# Fitting a minibinder to a peptidoglycan-recognition protein

The surface this minibinder covers consists mostly of loops, with contributions from helices and a strand. It belongs to a peptidoglycan-recognition protein from Clupeocephala, a group of bony fishes. All structures and outcomes here are computed predictions, not laboratory measurements.

Target sequence: MLHVNMDKEDTRRSGYCPFERQEVNITSRSDWGAMDPRRKKEMSEPAKRVVIHHTAIRNCATAQDCMEQVIRIQKMHVRDRDFDDIGYSFLVGQNGMLYEGRGWGIVGAHSKGHNLDSVGIAFMGNFNDDVPTSAALSSVKRLLQDGVLQGFLISNYTILGHRDLASTECPGNKLYSEIQRLGSDRE

Starting binder: MKLTIEEKRELKRELAKKYYEKIKNSPIGEYLKKELGLTPEEFDEYGKDGEFFNHMFDWEDER

The predicted pose of the binder on its target:
Amino acid sequence: MLHVNMDKEDTRRSGYCPFERQEVNITSRSDWGAMDPRRKKEMSEPAKRVVIHHTAIRNCATAQDCMEQVIRIQKMHVRDRDFDDIGYSFLVGQNGMLYEGRGWGIVGAHSKGHNLDSVGIAFMGNFNDDVPTSAALSSVKRLLQDGVLQGFLISNYTILGHRDLASTECPGNKLYSEIQRLGSDRE
Amino acid sequence: MKLTIEEKRELKRELAKKYYEKIKNSPIGEYLKKELGLTPEEFDEYGKDGEFFNHMFDWEDER
């Protein structure tokens, strides 16, 4: 849909709410102090798949800790792995705060051979041991709903764990068992 | 030789553990510990588990 418009009916017709609030609070690259990408590649079409990752280091549950983790992850990806930018499209902390990685519409570097048509979302933590919080799961669910409404993600997108596409434990067993819930309001 | 997805996953994690053992007491190991802000205990735990280094050295394609 090209435009999103809140057209709230009179309260006396409360059964009609044609537009659910779809705002998602995402900490922007400028707000967390991201380095500029060396280059960007735009996706030619809306993404068809969502690939769930974990970062495999300790989780974070405060705004300060999570911001520091995102900064650290970008440095590792750019300086140590020679990526053009942080590899993920978005990241989420256990407190439910979302962080803009490469963002919507930009090709990631998160799943070898599968970056061109997918959005990579990283939960910050090691989810072999950590349990994803309801705050983190809810935030990602809203993010995906917003991505569909904005036209960055097709309406019938597929949700995968990184392990479904590569020989990795990512996103960790305890997160992997929950990833299908991220699209559950569509079914 | 044809490996299943699970067999490939297991092999990659084992390779990550071996890499950690090789580098943990080297300048590369000290660099990574400091760069990531890990305590010595965290670095040892993550390295012995293999998931952290498997994740870090999995070369994700930027294409």

Each step mutates the baseline, the best design so far. Mutations carry forward only when their variant becomes the new baseline.

## Step 1: p.Glu51Asp

The starting binder has no reliable placement, so the partners of its Glu51, in helix 4, are unknown. Would a shorter acid bind better or worse?

Result: Worse than the baseline, by prediction. The variant cannot be placed either, so no contacts explain why.

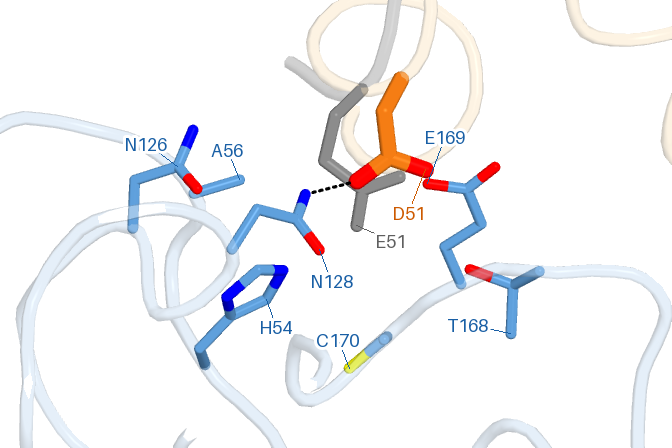
The p.Glu51Asp mutation, old side chain gray and new orange, with target residues including His54, Asn128 and Glu169 in blue. Here and below, any dashes link polar atoms that lie close in one sampled model; the description keeps to bonds found in a majority of the models.

## Step 2: p.Glu42Gln + p.His55Asp + p.Met56Phe + p.Glu60Val

These positions in binder helices 3 and 4 also lack known partners. Should this variant count as a downgrade?

Result: Yes, a predicted downgrade. Placement stays uncertain, and no single mutation can be blamed.

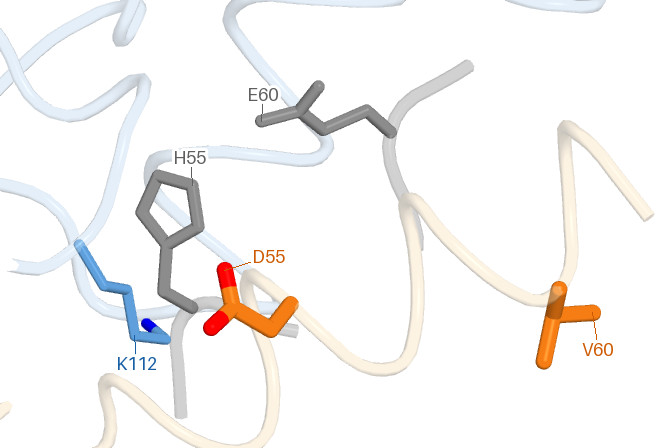
The p.His55Asp + p.Glu60Val mutations with target Lys112, the old binder laid onto the new pose.

## Step 3: p.Ser26Thr + p.Tyr31Lys + p.His55Asn + p.Glu62Asn

Binder Tyr31 lies in helix 2, His55 in helix 4 and the others in loops, all without established contacts. How does this variant fare?

Result: It fares better in prediction and becomes the baseline. The binder now has a defined position. Its Lys31 forms a salt bridge with target Asp80, Asn55 hydrogen-bonds to the target's His54 backbone, and Asn62 rests against target Phe83. Thr26 finds no lasting partner. The new contacts may share the credit.

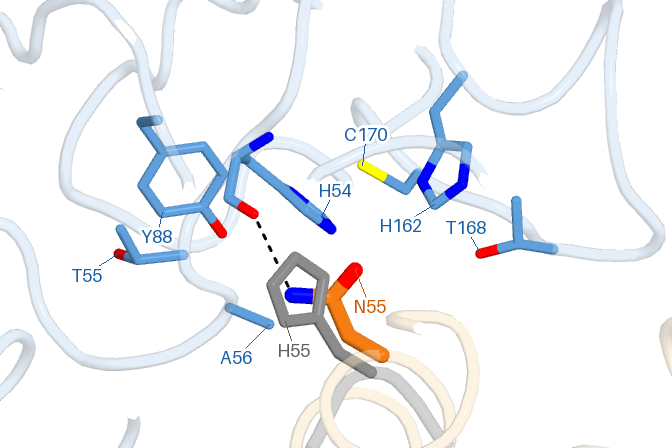
The p.His55Asn mutation with target His54, Ala56 and Cys170.

## Step 4: p.Gly37Glu + p.Arg63Glu

In the binder's loops, Gly37 grazes target Arg58 and Arg72, while Arg63 pairs with target Asp84, close to Arg39. Do these mutations leave binding unchanged?

Result: No, predicted binding goes down. Placement becomes unreliable. An acid at 63 may repel target Asp84, or the loop may need glycine's flexibility.

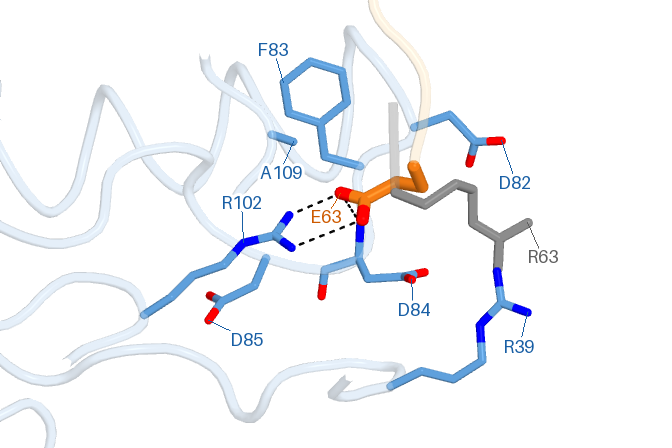
The p.Arg63Glu mutation with target Arg39, Asp84 and Arg102.

## Step 5: p.Lys8Tyr

Lys8, in binder helix 1, only brushes target Ser167. Is tyrosine a neutral change?

Result: No, it is predicted to be detrimental. Tyr8 lies against target Ser167, and binder Arg63 gains a salt bridge to target Asp82. These gains leave the decline unexplained.

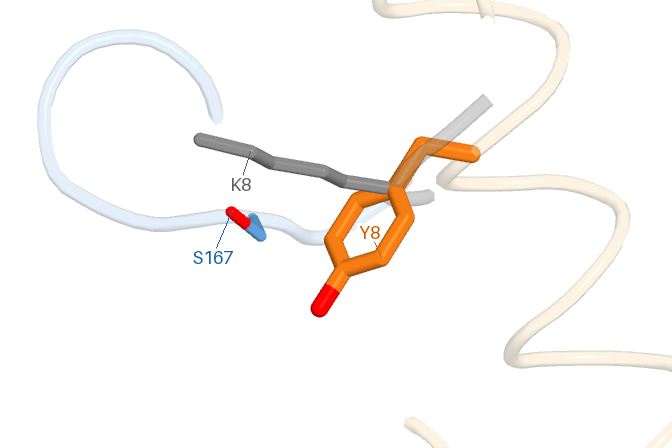
The p.Lys8Tyr mutation with target Ser167.

## Step 6: p.Glu42Gly + p.Glu60Lys

Binder Glu42 forms a salt bridge with target Arg58, and Glu60 leans on target Lys112. Would this variant bind better or worse?

Result: Far worse than the baseline, as computed, with no dependable placement. Removing acids beside basic target residues probably hurts, and glycine may also destabilize helix 3.

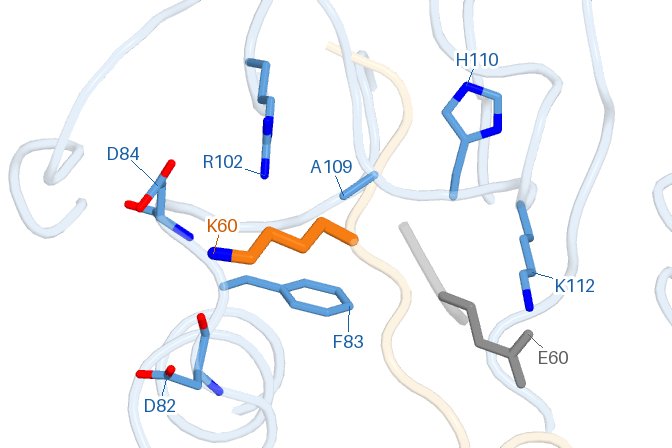
The p.Glu60Lys mutation with target Phe83 and Lys112, the variant laid onto the earlier pose.

## Step 7: p.Leu32Val + p.Phe52Ser

Binder Leu32, in helix 2, skims target Met76 and Asp80. Phe52, in helix 4, covers target Ala56 and Ile57. Is this variant a downgrade?

Result: Yes, a large predicted downgrade. The binder loses its defined position, plausibly because small, polar serine cannot cover that hydrophobic patch, though valine may contribute.

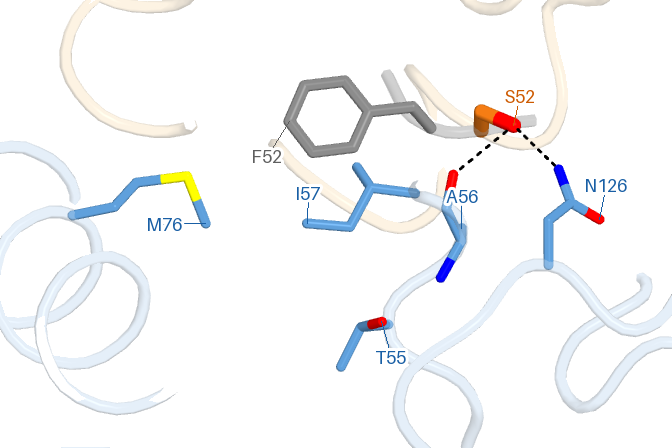
The p.Phe52Ser mutation with target Ala56, Ile57 and Met76.

## Step 8: p.Asn55Gln

Binder Asn55 bonds to the target's His54 backbone and touches its Ala56 and Cys170. How does a longer amide fare?

Result: It is predicted to fare better and becomes the baseline. Gln55 hydrogen-bonds to the target's Thr55 backbone. Binder Phe52 reaches target Met76 and Asn54 bonds to the target's Ser167 backbone, although Arg63 loses its bridge to target Asp84. The extra length may seat helix 4 better.

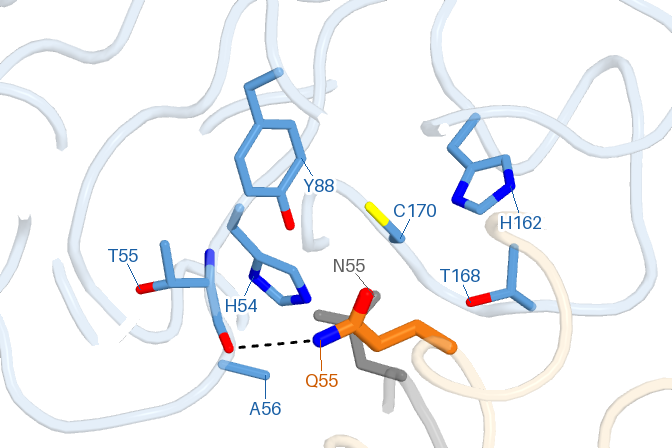
The p.Asn55Gln mutation with target His54, Thr55 and Ala56.

## Step 9: p.Lys31Tyr + p.Glu51Asp

Binder Lys31 pairs with target Asp80. Glu51 hydrogen-bonds to target His54 and the Cys170 backbone, near the target's acidic Glu169. Do these mutations leave binding unchanged?

Result: No, predicted binding drops sharply. Tyr31 hydrogen-bonds to target Asp80, and Asp51 to target His54 and Asn128. The binder shifts, and its Gln55 releases the target's Thr55 backbone. Losing the charge pair at 31 may matter, but neither mutation is isolated here.

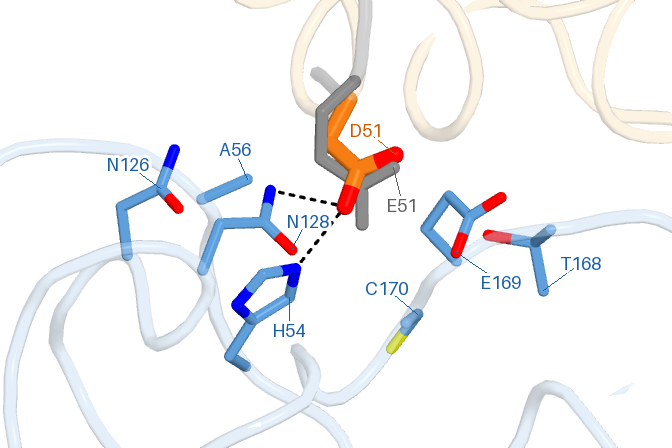
The p.Glu51Asp mutation with target His54, Asn128 and Glu169.

## Step 10: p.Lys31Arg + p.Leu32Gln

Binder Lys31 engages target Asp80 and the Arg79 backbone, while Leu32 rests on target Met76 and Asp80. Is this change neutral?

Result: No, it is computed to be detrimental. Arg31 keeps the salt bridge without the backbone bond, and Gln32 hydrogen-bonds to target Asp80. That may be a poor trade for nonpolar contact with target Met76.

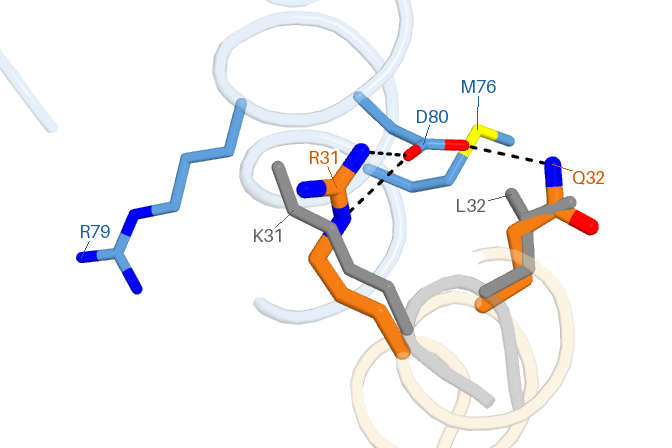
The p.Lys31Arg + p.Leu32Gln mutations with target Met76, Arg79 and Asp80.

## Step 11: p.Leu32Met

Binder Leu32 still meets target Met76 and Asp80. Would methionine bind better or worse?

Result: Better, by prediction, making a new baseline. Met32 only grazes those residues, but binder Glu35 now contacts target Met76, and Glu51 target Ala56. The benefit may be indirect.

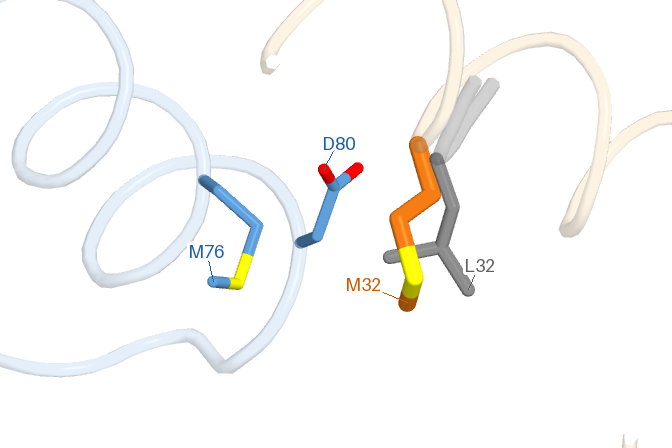
The p.Leu32Met mutation with target Met76 and Asp80.

## Step 12: p.Lys34Glu + p.Glu45Lys

Neither Lys34 in binder helix 2 nor Glu45 in helix 3 consistently touches the target. Is swapping their charges a downgrade?

Result: No, a predicted upgrade, and the new baseline. The backbones of binder Glu34 and Glu35 now hydrogen-bond to target Arg72, and that of Gly37 to target Arg58, while links to target Arg79 disappear. Lys45 has no regular partner. The swap may help by repositioning the end of helix 2.

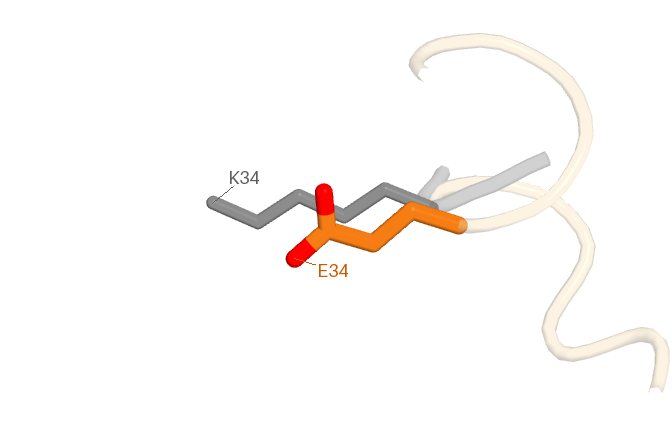
The p.Lys34Glu mutation, with no target residue near enough to draw.

## Step 13: p.Ile5Pro + p.Met32Leu + p.Glu51Asp

Binder Ile5, in helix 1, has no lasting contact, and Met32 brushes target Asp80. Glu51 hydrogen-bonds to target His54, Thr168 and the Glu169 and Cys170 backbones. How does this variant fare?

Result: It fares better as modelled and becomes the baseline. Asp51 bonds to target His54 and Asn128, binder Asp49 also gains target Asn128, and Leu38 meets target Arg58. Pro5 and Leu32 make little or no contact. Repulsion from target Glu169 may ease, but Asp51 also appears in the declines of steps 1 and 9, so any benefit seems to depend on context.

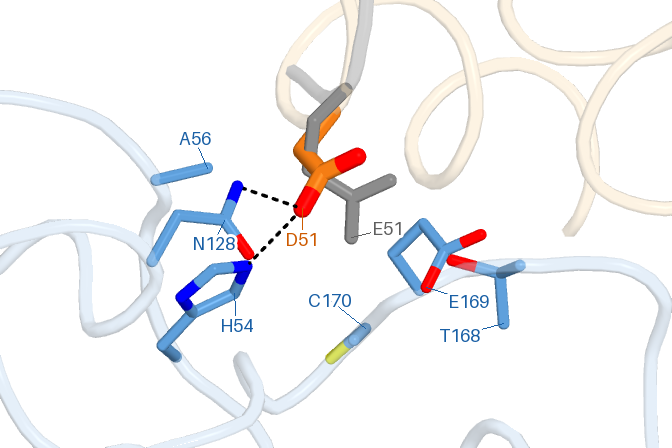
The p.Glu51Asp mutation with target His54, Asn128 and Glu169.

## Step 14: p.Arg9Gly + p.Lys12Arg + p.Asn62Phe

In binder helix 1, Arg9 and Lys12 lie against target Ser167. Asn62 touches target Phe83, Ala109 and Lys112. Is binding unchanged?

Result: No, predicted binding falls. Arg12 bonds to the target's Ser167 backbone, but Gly9 hardly reaches that residue, and Phe62 trades target Phe83 and Lys112 for Asn115. The lost packing may outweigh the gains.

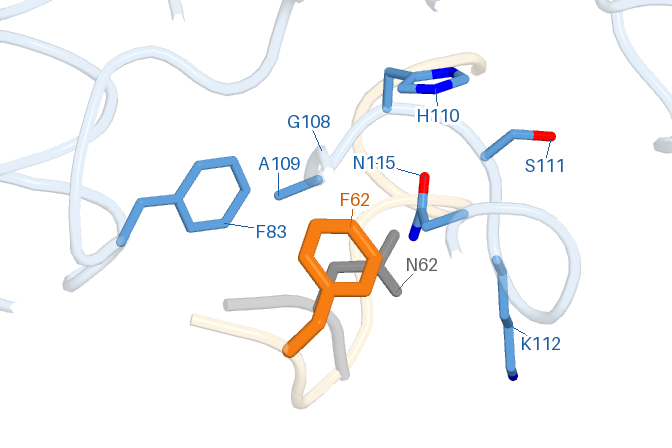
The p.Asn62Phe mutation with target Phe83, Ala109, Lys112 and Asn115.

## Step 15: p.Phe52Glu + p.Asp58Leu

In binder helix 4, Phe52 covers target Ala56, Ile57 and Met76, while Asp58 hydrogen-bonds to target His162 and the Lys112 backbone. Is this change neutral?

Result: No, it is predicted to be severely detrimental. Glu52 bonds to target Asn126 and Asn128, which binder Asp49 loses, and Leu58 moves among target His77, Phe83, Tyr88 and His110. Exchanging polar and hydrophobic character probably disrupts the helix's fit.

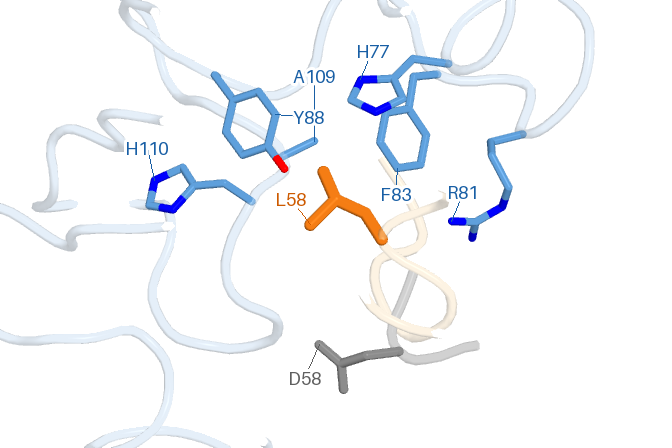
The p.Asp58Leu mutation with target His77, Phe83, Tyr88 and His110, the old binder laid onto the new pose.

## Step 16: p.Phe57Leu

Binder Phe57, in helix 4, just skims target Arg81. Would leucine bind better or worse?

Result: Neither; predicted binding is about the same, and the baseline stays. Leu57 has no persistent contact, suggesting that the ring adds little.

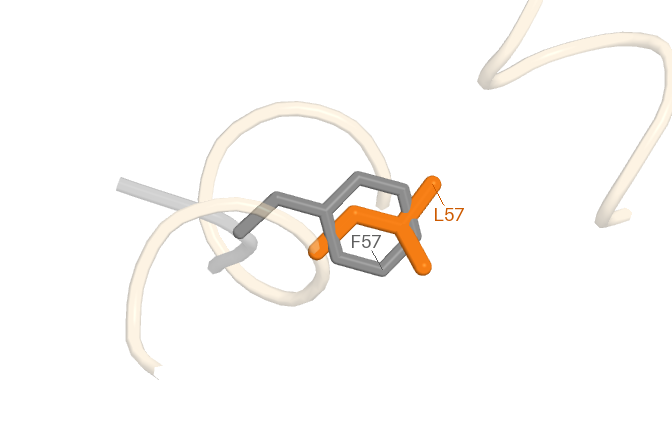
The p.Phe57Leu mutation, with no target residue near enough to draw.

## Step 17: p.Lys18Glu

Binder Lys18, in helix 1, has no regular target partner. Is reversing its charge a downgrade?

Result: No, essentially a lateral move in prediction, so the baseline stays. Glu18 also lacks a partner, which likely explains the tolerance.

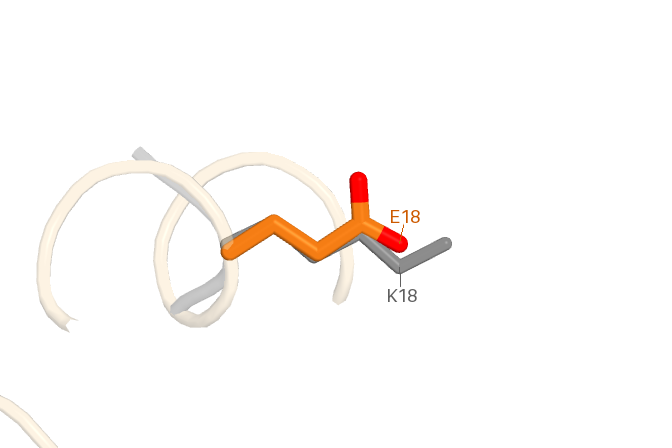
The p.Lys18Glu mutation, with no target residue near enough to draw.

## Step 18: p.Arg9Gly + p.Glu42Tyr

Binder Arg9 lies along target Ser167 and Thr168, and Glu42 pairs with target Arg58. How does this variant fare?

Result: It is predicted to fare far worse and cannot be placed reliably. Losing the salt bridge is a plausible cause, as in step 6, although Gly9 also appears in step 14's decline.

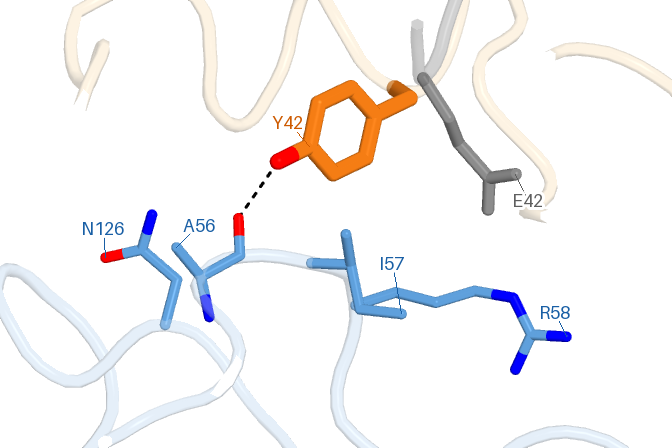
The p.Glu42Tyr mutation with target Ile57, Arg58 and Asn126.

## What this target wants from a binder

The best design comes from step 13 and is predicted to bind far better than the start. It carries p.Ile5Pro + p.Ser26Thr + p.Tyr31Lys + p.Lys34Glu + p.Glu45Lys + p.Glu51Asp + p.His55Gln + p.Glu62Asn.

Final binder: MKLTPEEKRELKRELAKKYYEKIKNTPIGEKLKEELGLTPEEFDKYGKDGDFFNQMFDWEDNR

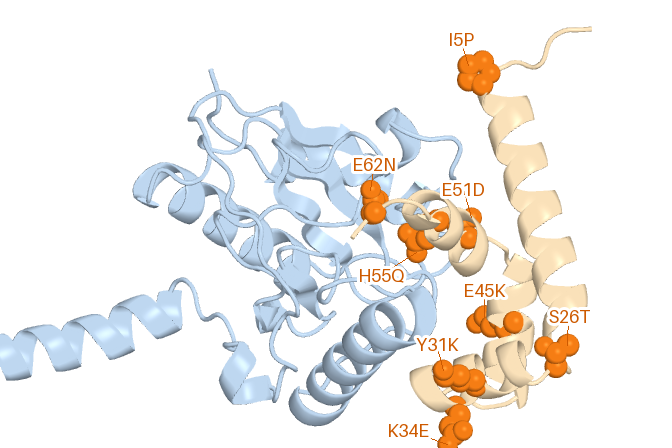
The final complex, target pale blue and binder pale orange, with side chains that differ from the start as orange spheres.

The predictions favor a helix 4 that matches both nonpolar and polar surfaces. It needs a large hydrophobic side chain at 52 over target Ala56, Ile57 and Met76, and glutamine at 55 to reach the target backbone. Acids at 51 and 58 hydrogen-bond to target His54 and His162, respectively. Binder Trp59, never mutated, nestles among target His77, Arg81, Phe83 and His110.

Around this core, the predictions favor complementary charges: binder Lys31 for target Asp80, Glu42 for target Arg58, and Arg63 for target Asp82 or Asp84. They also favor leucine or methionine at binder position 32.

They disfavor designs with a polar residue at 52, glycine at 9, or those charge pairs broken, although this evidence comes from combined mutations. Added contacts alone do not guarantee better predicted binding.